The target is a ketosteroid isomerase homolog from Alphaproteobacteria.

Target sequence: MSDIAELEAAENARCNALMNNDVDGLAAMLADDLAHVHLNGNVDGKDAYLAGVRDRFRFLSVRRDNLQIRVIGDTAVMIGDLIQQTRTLETNTDFDIKAVTTQVWARQNGKWTLNTCHNALPA

Starting nanobody, numbered sequentially along the chain: QVQLVESGGGLVQAGGSLRLSCAASGSISSINLMGWYRQAPGKQRELVATILLGVITKYADSVKGRFTISRDNAKNTVYLQMNSLKPEDTAVYYCRHVGLGRPSDSDYWGQGTQVTVSS

Modelled complex:
């Protein structure tokens, strides 16, 4: 399986973990020093991000479109559209979200893990 | 603890405009949901407009195109610009803040501000 195919499969698995609320599966895909940048610029580390997925949000649909992937040794940069529907649990309110999302993946021991996820509003 | 102070309500003629403000103070979560609800006499409180993370908005169908929710990035203040007001918009309007991260984990409501739209 090519690096590109592996990275595509990893991102698909990540989207499925979000949609299934598979917090343990998601955690296994994330670097311990993860930086997750939200649309408002706030940055969560791994534990804070996972707490949000566990306790505050449900991801009703998550899709990536138009992914462009550049592999540079054991690092990859993945950029493309993010289209998702997210439910806030406390208010039971659904939000339709569109972003341009950049991700940095790192390969360790033959496995790609997500190091950075940066969400920006589309132009 | 979050405190919410609403302002901007009042009496206005149909077709007019009002701008509501809600200033939040105290321990404000950076990941939050703020919004406006309204309650007309004899009716249940209903969502009017809400803003997630200060950027992602949602509106009740009855106010789309007429009302705009926004947040001042430099302040913890949320606004509701109400244009083309109709008598059926008459209600007490409540600001709500829901902390979706730490340190805030509580659901807070303002005292309410009366909006009256005369025909």
């Amino acid at each position: 399986m090519s690096d590109i195919a592996e990275l595509e499969a990893a991102e698909n698995a990540r989207c499925n973990a979000l949609m299934n609320n598979d917090v343990d599966g998601l955690a296994a895909m994330l670097a311990d020093d993860l930086a997750h940048v939200h649309l408002n610029g706030n940055v969560d580390g791994k534990d804070a991000y996972l707490a949000g997925v566990r306790d505050r949000f449900r991801f009703l649909s998550v899709r990536r479109d138009n992914l462009q992937i550049r592999v540079i040794g054991d690092t990859a940069v993945m950029i493309g559209d993010l289209i998702q529907q997210t439910r806030t649990l406390e208010t039971n309110t659904d939000f339709d979200i569109k972003a341009v999302t950049t991700q940095v993946w790192a390969r360790q021991n033959g496995k790609w893990t997500l190091n950075t996820c940066h969400n920006a509003l589309p132009a | 603890q979050v405190q919410l102070v609403e302002s901007g309500g009042g009496l206005v003629q149909a077709g007019g405009s009002l701008r509501l403000s809600c200033a939040a103070s105290g321990s404000i979560s950076s990941i939050n949901l703020m919004g406006w609800y309204r309650q007309a006499p004899g009716k249940q409180r209903e969502l009017v407009a809400t803003i997630l993370l200060g950027v992602i908005t949602k509106y009740a169908d009855s106010v789309k195109g007429r009302f705009t929710i926004s947040r001042d990035n430099a302040k913890n203040t949320v606004y509701l610009q109400m244009n083309s007001l109709k008598p059926e918009d008459t209600a007490v309007y409540y600001c709500r803040h829901v902390g979706l991260g730490r340190p805030s984990d509580s659901d807070y409501w303002g005292q309410g501000t009366q909006v009256t739209v005369s025909s």

All structures and outcomes here are computed predictions, and none has been tested experimentally.

## Variant 1: Val98→Ala

Per the model, Val98→Ala probably raises affinity for the target. In the binder's CDR3, Val98 rests against target Glu90 and Thr91, which the smaller alanine only grazes. Binder Leu100 meanwhile gains packing against target Arg56, so a small shift of the loop may repay the loss. The substitution is kept.

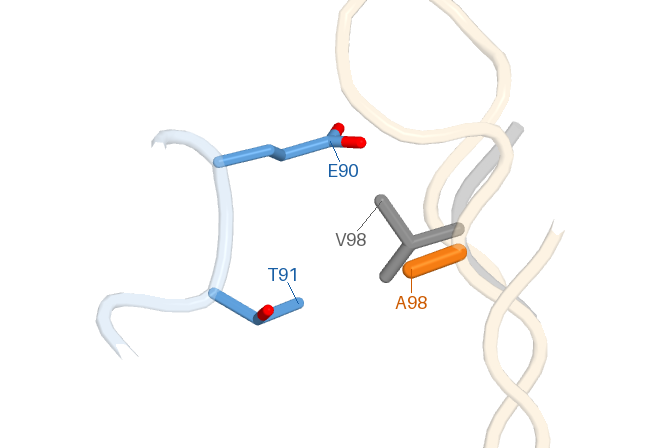
Val98→Ala beside target Glu90 and Thr91, with the old side chain in gray, the new one in orange and target residues in blue. Only one of the repeated predictions is pictured each time, with dashes for its possible hydrogen bonds; some don't hold up in repeat predictions, and the text doesn't count them.

## Variant 2: Leu100→Phe + Gly101→Ser

The predicted effect of Leu100→Phe + Gly101→Ser on binding is strongly destabilizing. Leu100 lies against target Arg56, Phe57 and Thr88 and makes a backbone hydrogen bond to Glu90, which Gly101 just brushes. The variant cannot be placed reliably on the target. Either added bulk or lost flexibility in CDR3 could be responsible, and both substitutions are dropped.

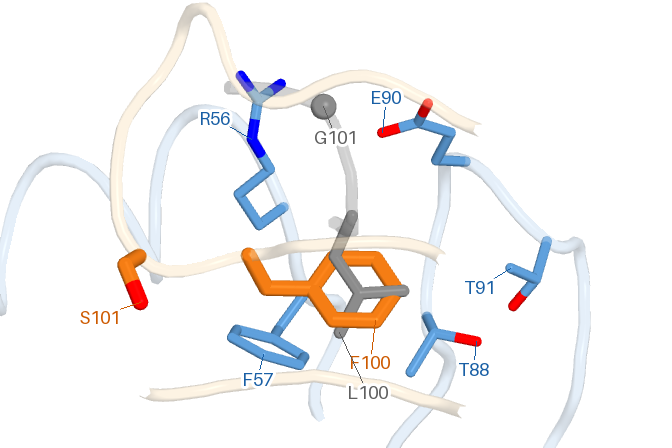
Leu100→Phe + Gly101→Ser near target Arg56, Phe57, Thr88, Glu90 and Thr91.

## Variant 3: Ser30→Lys + Lys58→Ile

Relative to the best design so far, Ser30→Lys + Lys58→Ile is likely to be highly detrimental to binding. Ser30 in CDR1 touches target Asn42 and hydrogen-bonds through its backbone to Asn40. Lys58 in CDR2 lies along target Thr93 and Phe95 and hydrogen-bonds to the backbone of Asp94, which an isoleucine side chain cannot do. No dependable pose emerges, and the pair is discarded without either substitution being singled out.

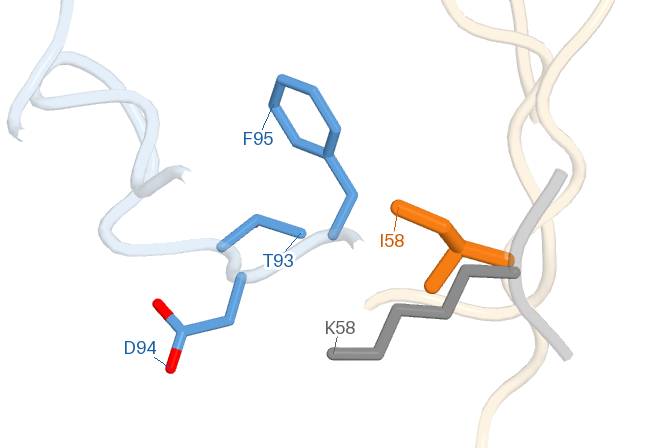
Lys58→Ile beside target Thr93, Asp94 and Phe95.

## Variant 4: Ser30→Gly

One would expect the Ser30→Gly variant to bind far more weakly than the best design so far. Glycine could in principle keep the backbone bond to target Asn40, but it has no side chain to set against Asn42, and the modelled pose becomes uncertain. A looser CDR1 may be costly in this background. Serine stays.

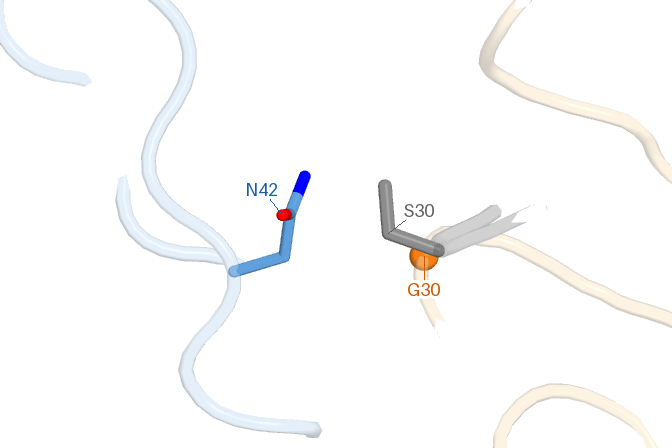
Ser30→Gly beside target Asn42.

## Variant 5: Ala98→Val + Asp107→Ser

Ala98→Val + Asp107→Ser has a large predicted effect: it raises affinity. The restored valine packs against target Glu90. Binder Asp107 holds a negative charge close to that same glutamate, whereas neutral serine settles against it. The variant differs from the starting design only by Ser107 yet outperforms even variant 1, so relief of charge repulsion is the likely source of the gain. Both substitutions are carried forward.

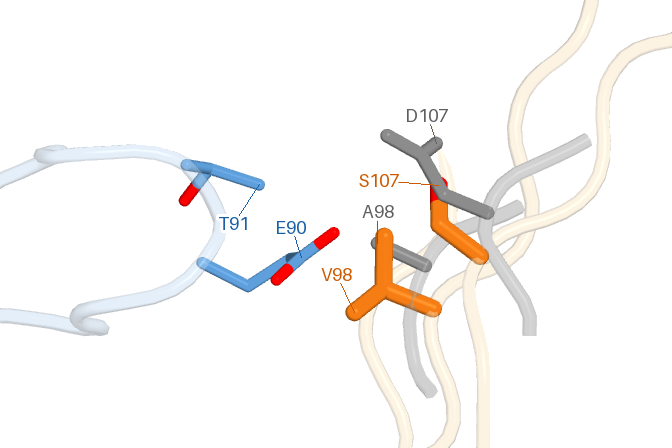
Ala98→Val + Asp107→Ser beside target Glu90 and Thr91.

## Variant 6: Arg102→Lys

In the prediction, Arg102→Lys pushes binding downward. Both residues are positively charged, and both make a backbone hydrogen bond from CDR3 to target Arg56, so the contacts do not explain the difference. Arginine is retained.

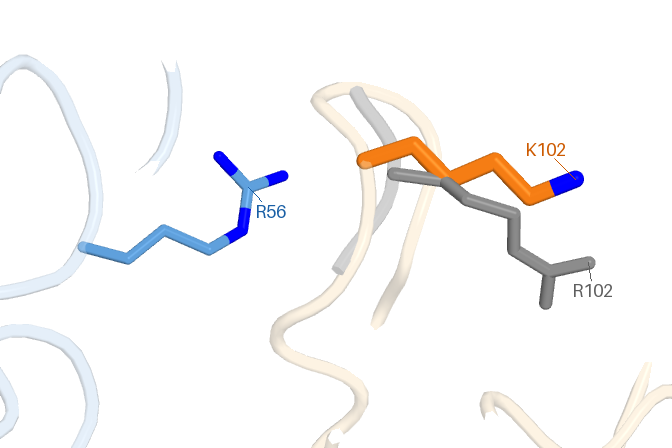
Arg102→Lys near target Arg56.

## Variant 7: Val55→Gly

According to the model, Val55→Gly probably lowers affinity sharply. Val55 in CDR2 makes a hydrophobic contact with Leu121 in a target loop, and with glycine no binding position is well defined. Removing the side chain presumably both forfeits that contact and loosens CDR2. The substitution is rejected.

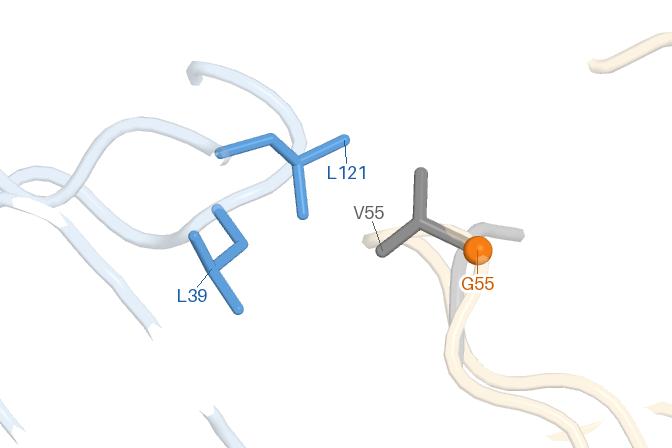
Val55→Gly, laid onto the earlier design's pose, near target Leu39 and Leu121.

## Variant 8: Ser30→Gly

Made on the design that now carries Val98 and Ser107, Ser30→Gly is predicted to stabilize binding. Ser30 here packs against target Asn42 and makes backbone hydrogen bonds to Asn40 and Asn42, while glycine keeps only the bond to Asn40. These contacts do not account for the gain. The contrast with variant 4 suggests that the effect depends on the rest of the binder, perhaps on how securely CDR3 is seated. Gly30 is adopted.

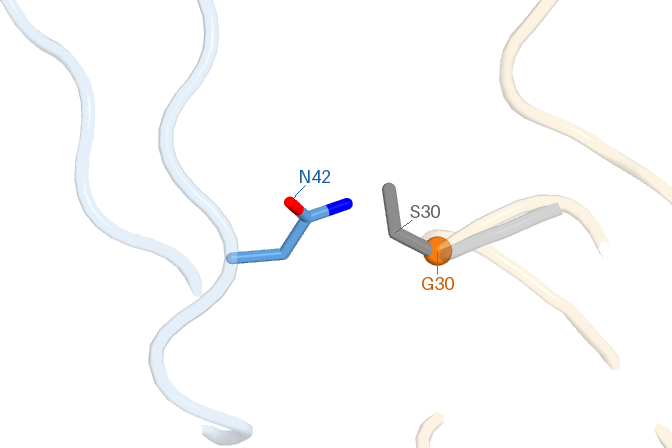
Ser30→Gly next to target Asn42.

## Variant 9: Ile56→Ser + Arg102→Pro

Ile56→Ser + Arg102→Pro is likely to be very harmful to binding, compared with the best design so far. Binder Ile56 in CDR2 fits against a hydrophobic patch of target Leu39, Phe95 and Ile97, which a small polar serine would cover poorly. Proline could distort the backbone through which Arg102 bonds to target Arg56. The model finds no trustworthy arrangement, either substitution could be the cause, and neither is kept.

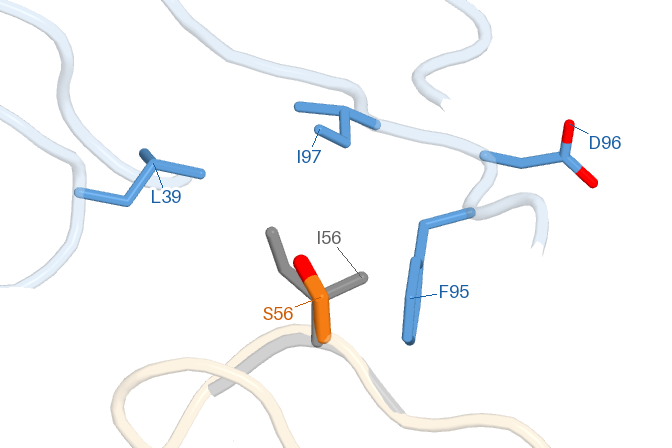
Ile56→Ser, laid onto the earlier design's pose, near target Leu39, Phe95, Asp96 and Ile97.

## Variant 10: Ile56→Glu

The Ile56→Glu variant would be expected to bind much more weakly than the best design so far, and its placement is likewise uncertain. Setting a carboxylate against target Leu39, Phe95 and Ile97 would strip it of water without offering a partner charge. This single substitution supports a need for hydrophobic character at position 56, and isoleucine remains.

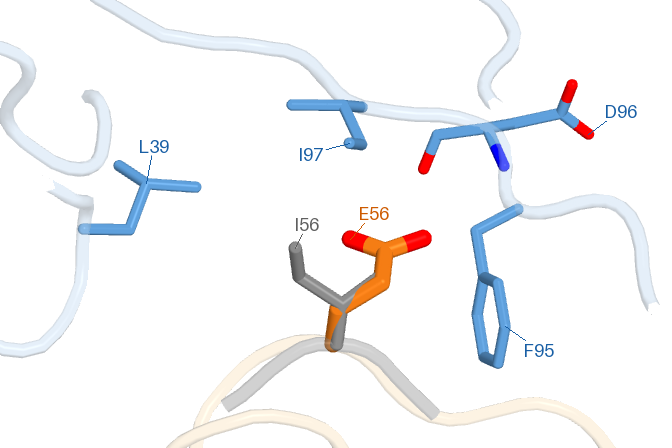
Ile56→Glu, laid onto the earlier design's pose, near target Leu39, Phe95, Asp96 and Ile97.

## Variant 11: Asp105→Asn

What Asp105→Asn does to this binder, in the model, is lower its affinity. Asp105 in CDR3 makes a backbone hydrogen bond to target Arg56, which asparagine scarcely reaches. Binder Arg102 also loses its bond to Arg56, and binder Leu52 its packing against target Thr88. The negative charge may help hold CDR3 beside the target's arginine, and aspartate is retained.

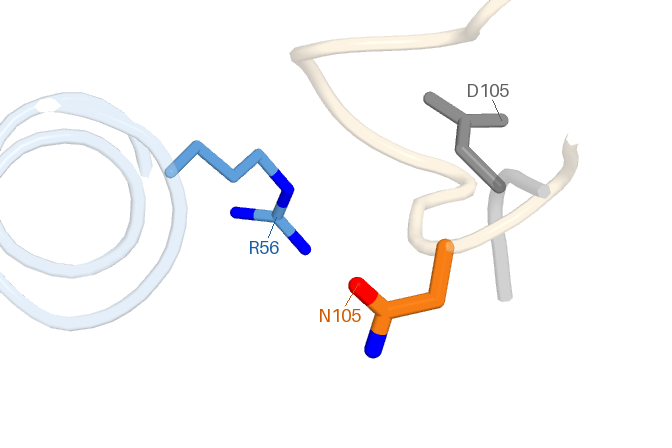
Asp105→Asn near target Arg56.

## Variant 12: Asn32→Asp

Asn32→Asp moves predicted binding upward. Neither residue at this CDR1 position makes a lasting contact with the target, so any benefit is presumably indirect, through loop shape or longer-range electrostatics. Asp32 joins the best design so far.

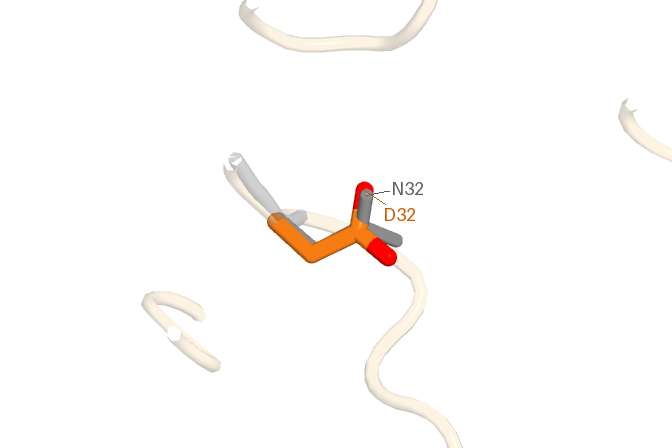
Asn32→Asp, with no target residue close enough to be drawn.

## Variant 13: Arg102→Ile

The model indicates that Arg102→Ile probably reduces affinity greatly. The backbone hydrogen bond to target Arg56 disappears, and isoleucine lies against target Ala48 instead. This change of partner suggests that the branched, uncharged side chain leaves CDR3 seated differently. The substitution is not kept.

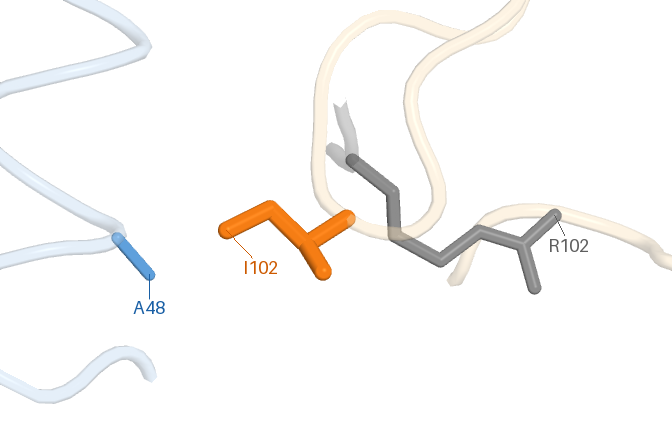
Arg102→Ile beside target Ala48.

## Variant 14: Ile31→Phe + Leu100→Phe

For Ile31→Phe + Leu100→Phe, the computed verdict is a severe destabilization of binding. In CDR1, Phe31 meets target His38 and Asn42 just as isoleucine does. Phe100 keeps leucine's packing against target Arg56 and Phe57, and adds contact with Thr88 and a backbone hydrogen bond to Arg56. The contacts therefore offer no explanation, although either ring might strain the fit. Both substitutions are dropped.

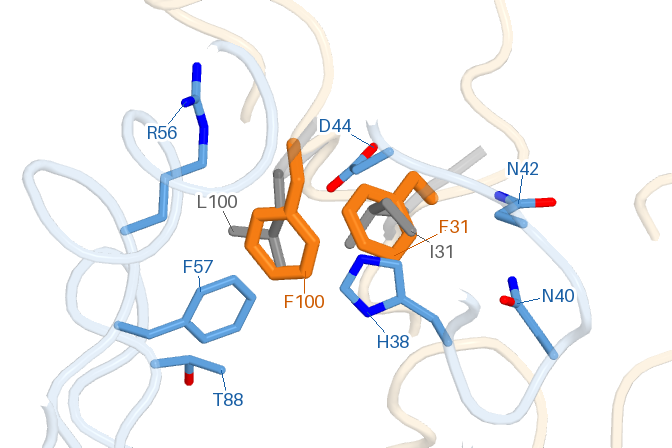
Ile31→Phe + Leu100→Phe among target His38, Asn40, Asn42, Asp44, Arg56, Phe57 and Thr88.

## Variant 15: Leu33→Asn + Ser107→Asn

Against the best design so far, Leu33→Asn + Ser107→Asn is likely to impair binding badly. Leu33 in CDR1 nestles against target Thr88, Thr91 and Phe95, and Ser107 against Glu90, but the variant has no convincing pose. A polar amide may suit the first site poorly or crowd the second. The two effects cannot be separated, and the pair is rejected.

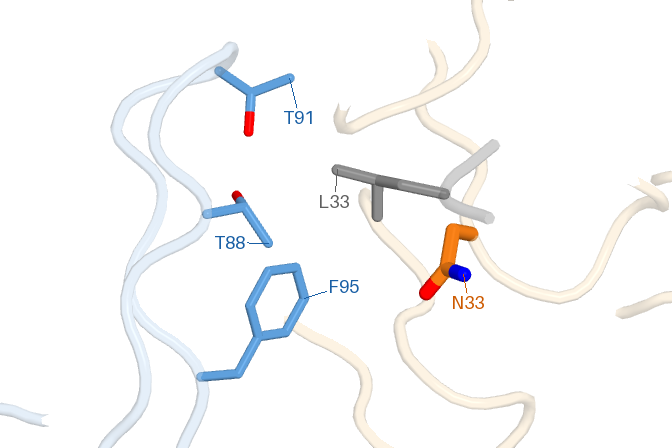
Leu33→Asn, laid onto the earlier design's pose, near target Thr88, Thr91 and Phe95.

## Variant 16: Arg102→Glu

One would expect Arg102→Glu to leave binding far weaker than in the best design so far. Glutamate loses the backbone bond to target Arg56 and only skims Ala48. Since lysine preserves that bond and isoleucine does not, a long, positive side chain may help maintain the loop's shape. Arginine stays.

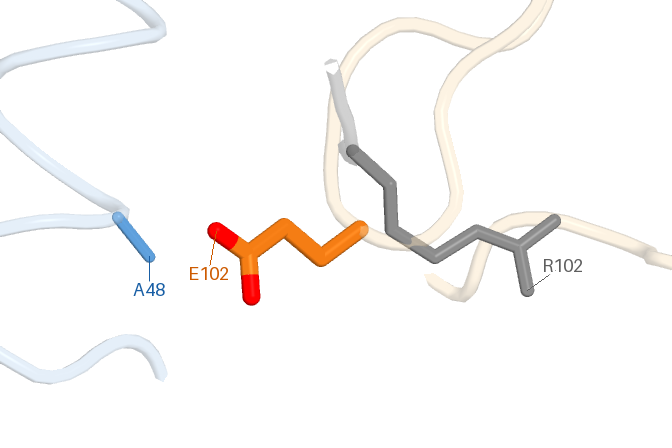
Arg102→Glu near target Ala48.

## The resulting design

The best design overall is variant 12, which differs from the start by Ser30→Gly + Asn32→Asp + Asp107→Ser. It is predicted to bind far better than the starting nanobody, and its interface is modelled with confidence.

Final sequence: QVQLVESGGGLVQAGGSLRLSCAASGSISGIDLMGWYRQAPGKQRELVATILLGVITKYADSVKGRFTISRDNAKNTVYLQMNSLKPEDTAVYYCRHVGLGRPSDSSYWGQGTQVTVSS

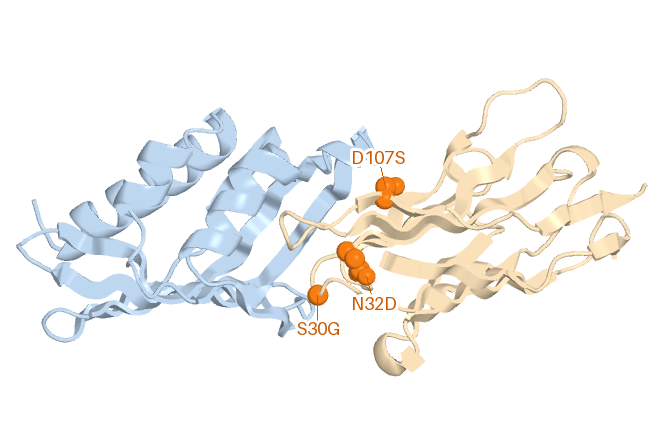
The final complex, with the target in pale blue, the binder in pale orange and side chains that differ from the start as orange spheres.

The predictions favor hydrophobic coverage of the strand surface around target Phe95, supplied by binder Leu33, Thr50, Leu52 and Ile56, with Lys58 lying alongside and bonding to the backbone of target Asp94. Binder Val55 extends this coverage to target Leu121. Single substitutions support nonpolar side chains at positions 55 and 56, where glycine and glutamate, respectively, fare very poorly.

Around target Glu90, the model prefers a small neutral residue at binder position 107 to an acidic one, with Val98 packed nearby and binder Arg96 forming a salt bridge to the glutamate. At target Arg56, it favors binder Arg102 and Asp105, both engaged in backbone hydrogen bonds, while Leu100 covers Arg56 and Phe57. In CDR1, Ile31 rests on target His38 and Asn42, Asp32 helps without steady contact, and Gly30 is favored only in the background containing Val98 and Ser107.

The predictions argue against like charge beside target Glu90, a carboxylate on the hydrophobic patch, and even conservative replacement of binder Arg102 or Asp105. Phenylalanine at binder position 100 also warrants caution, though it is tested only alongside other substitutions.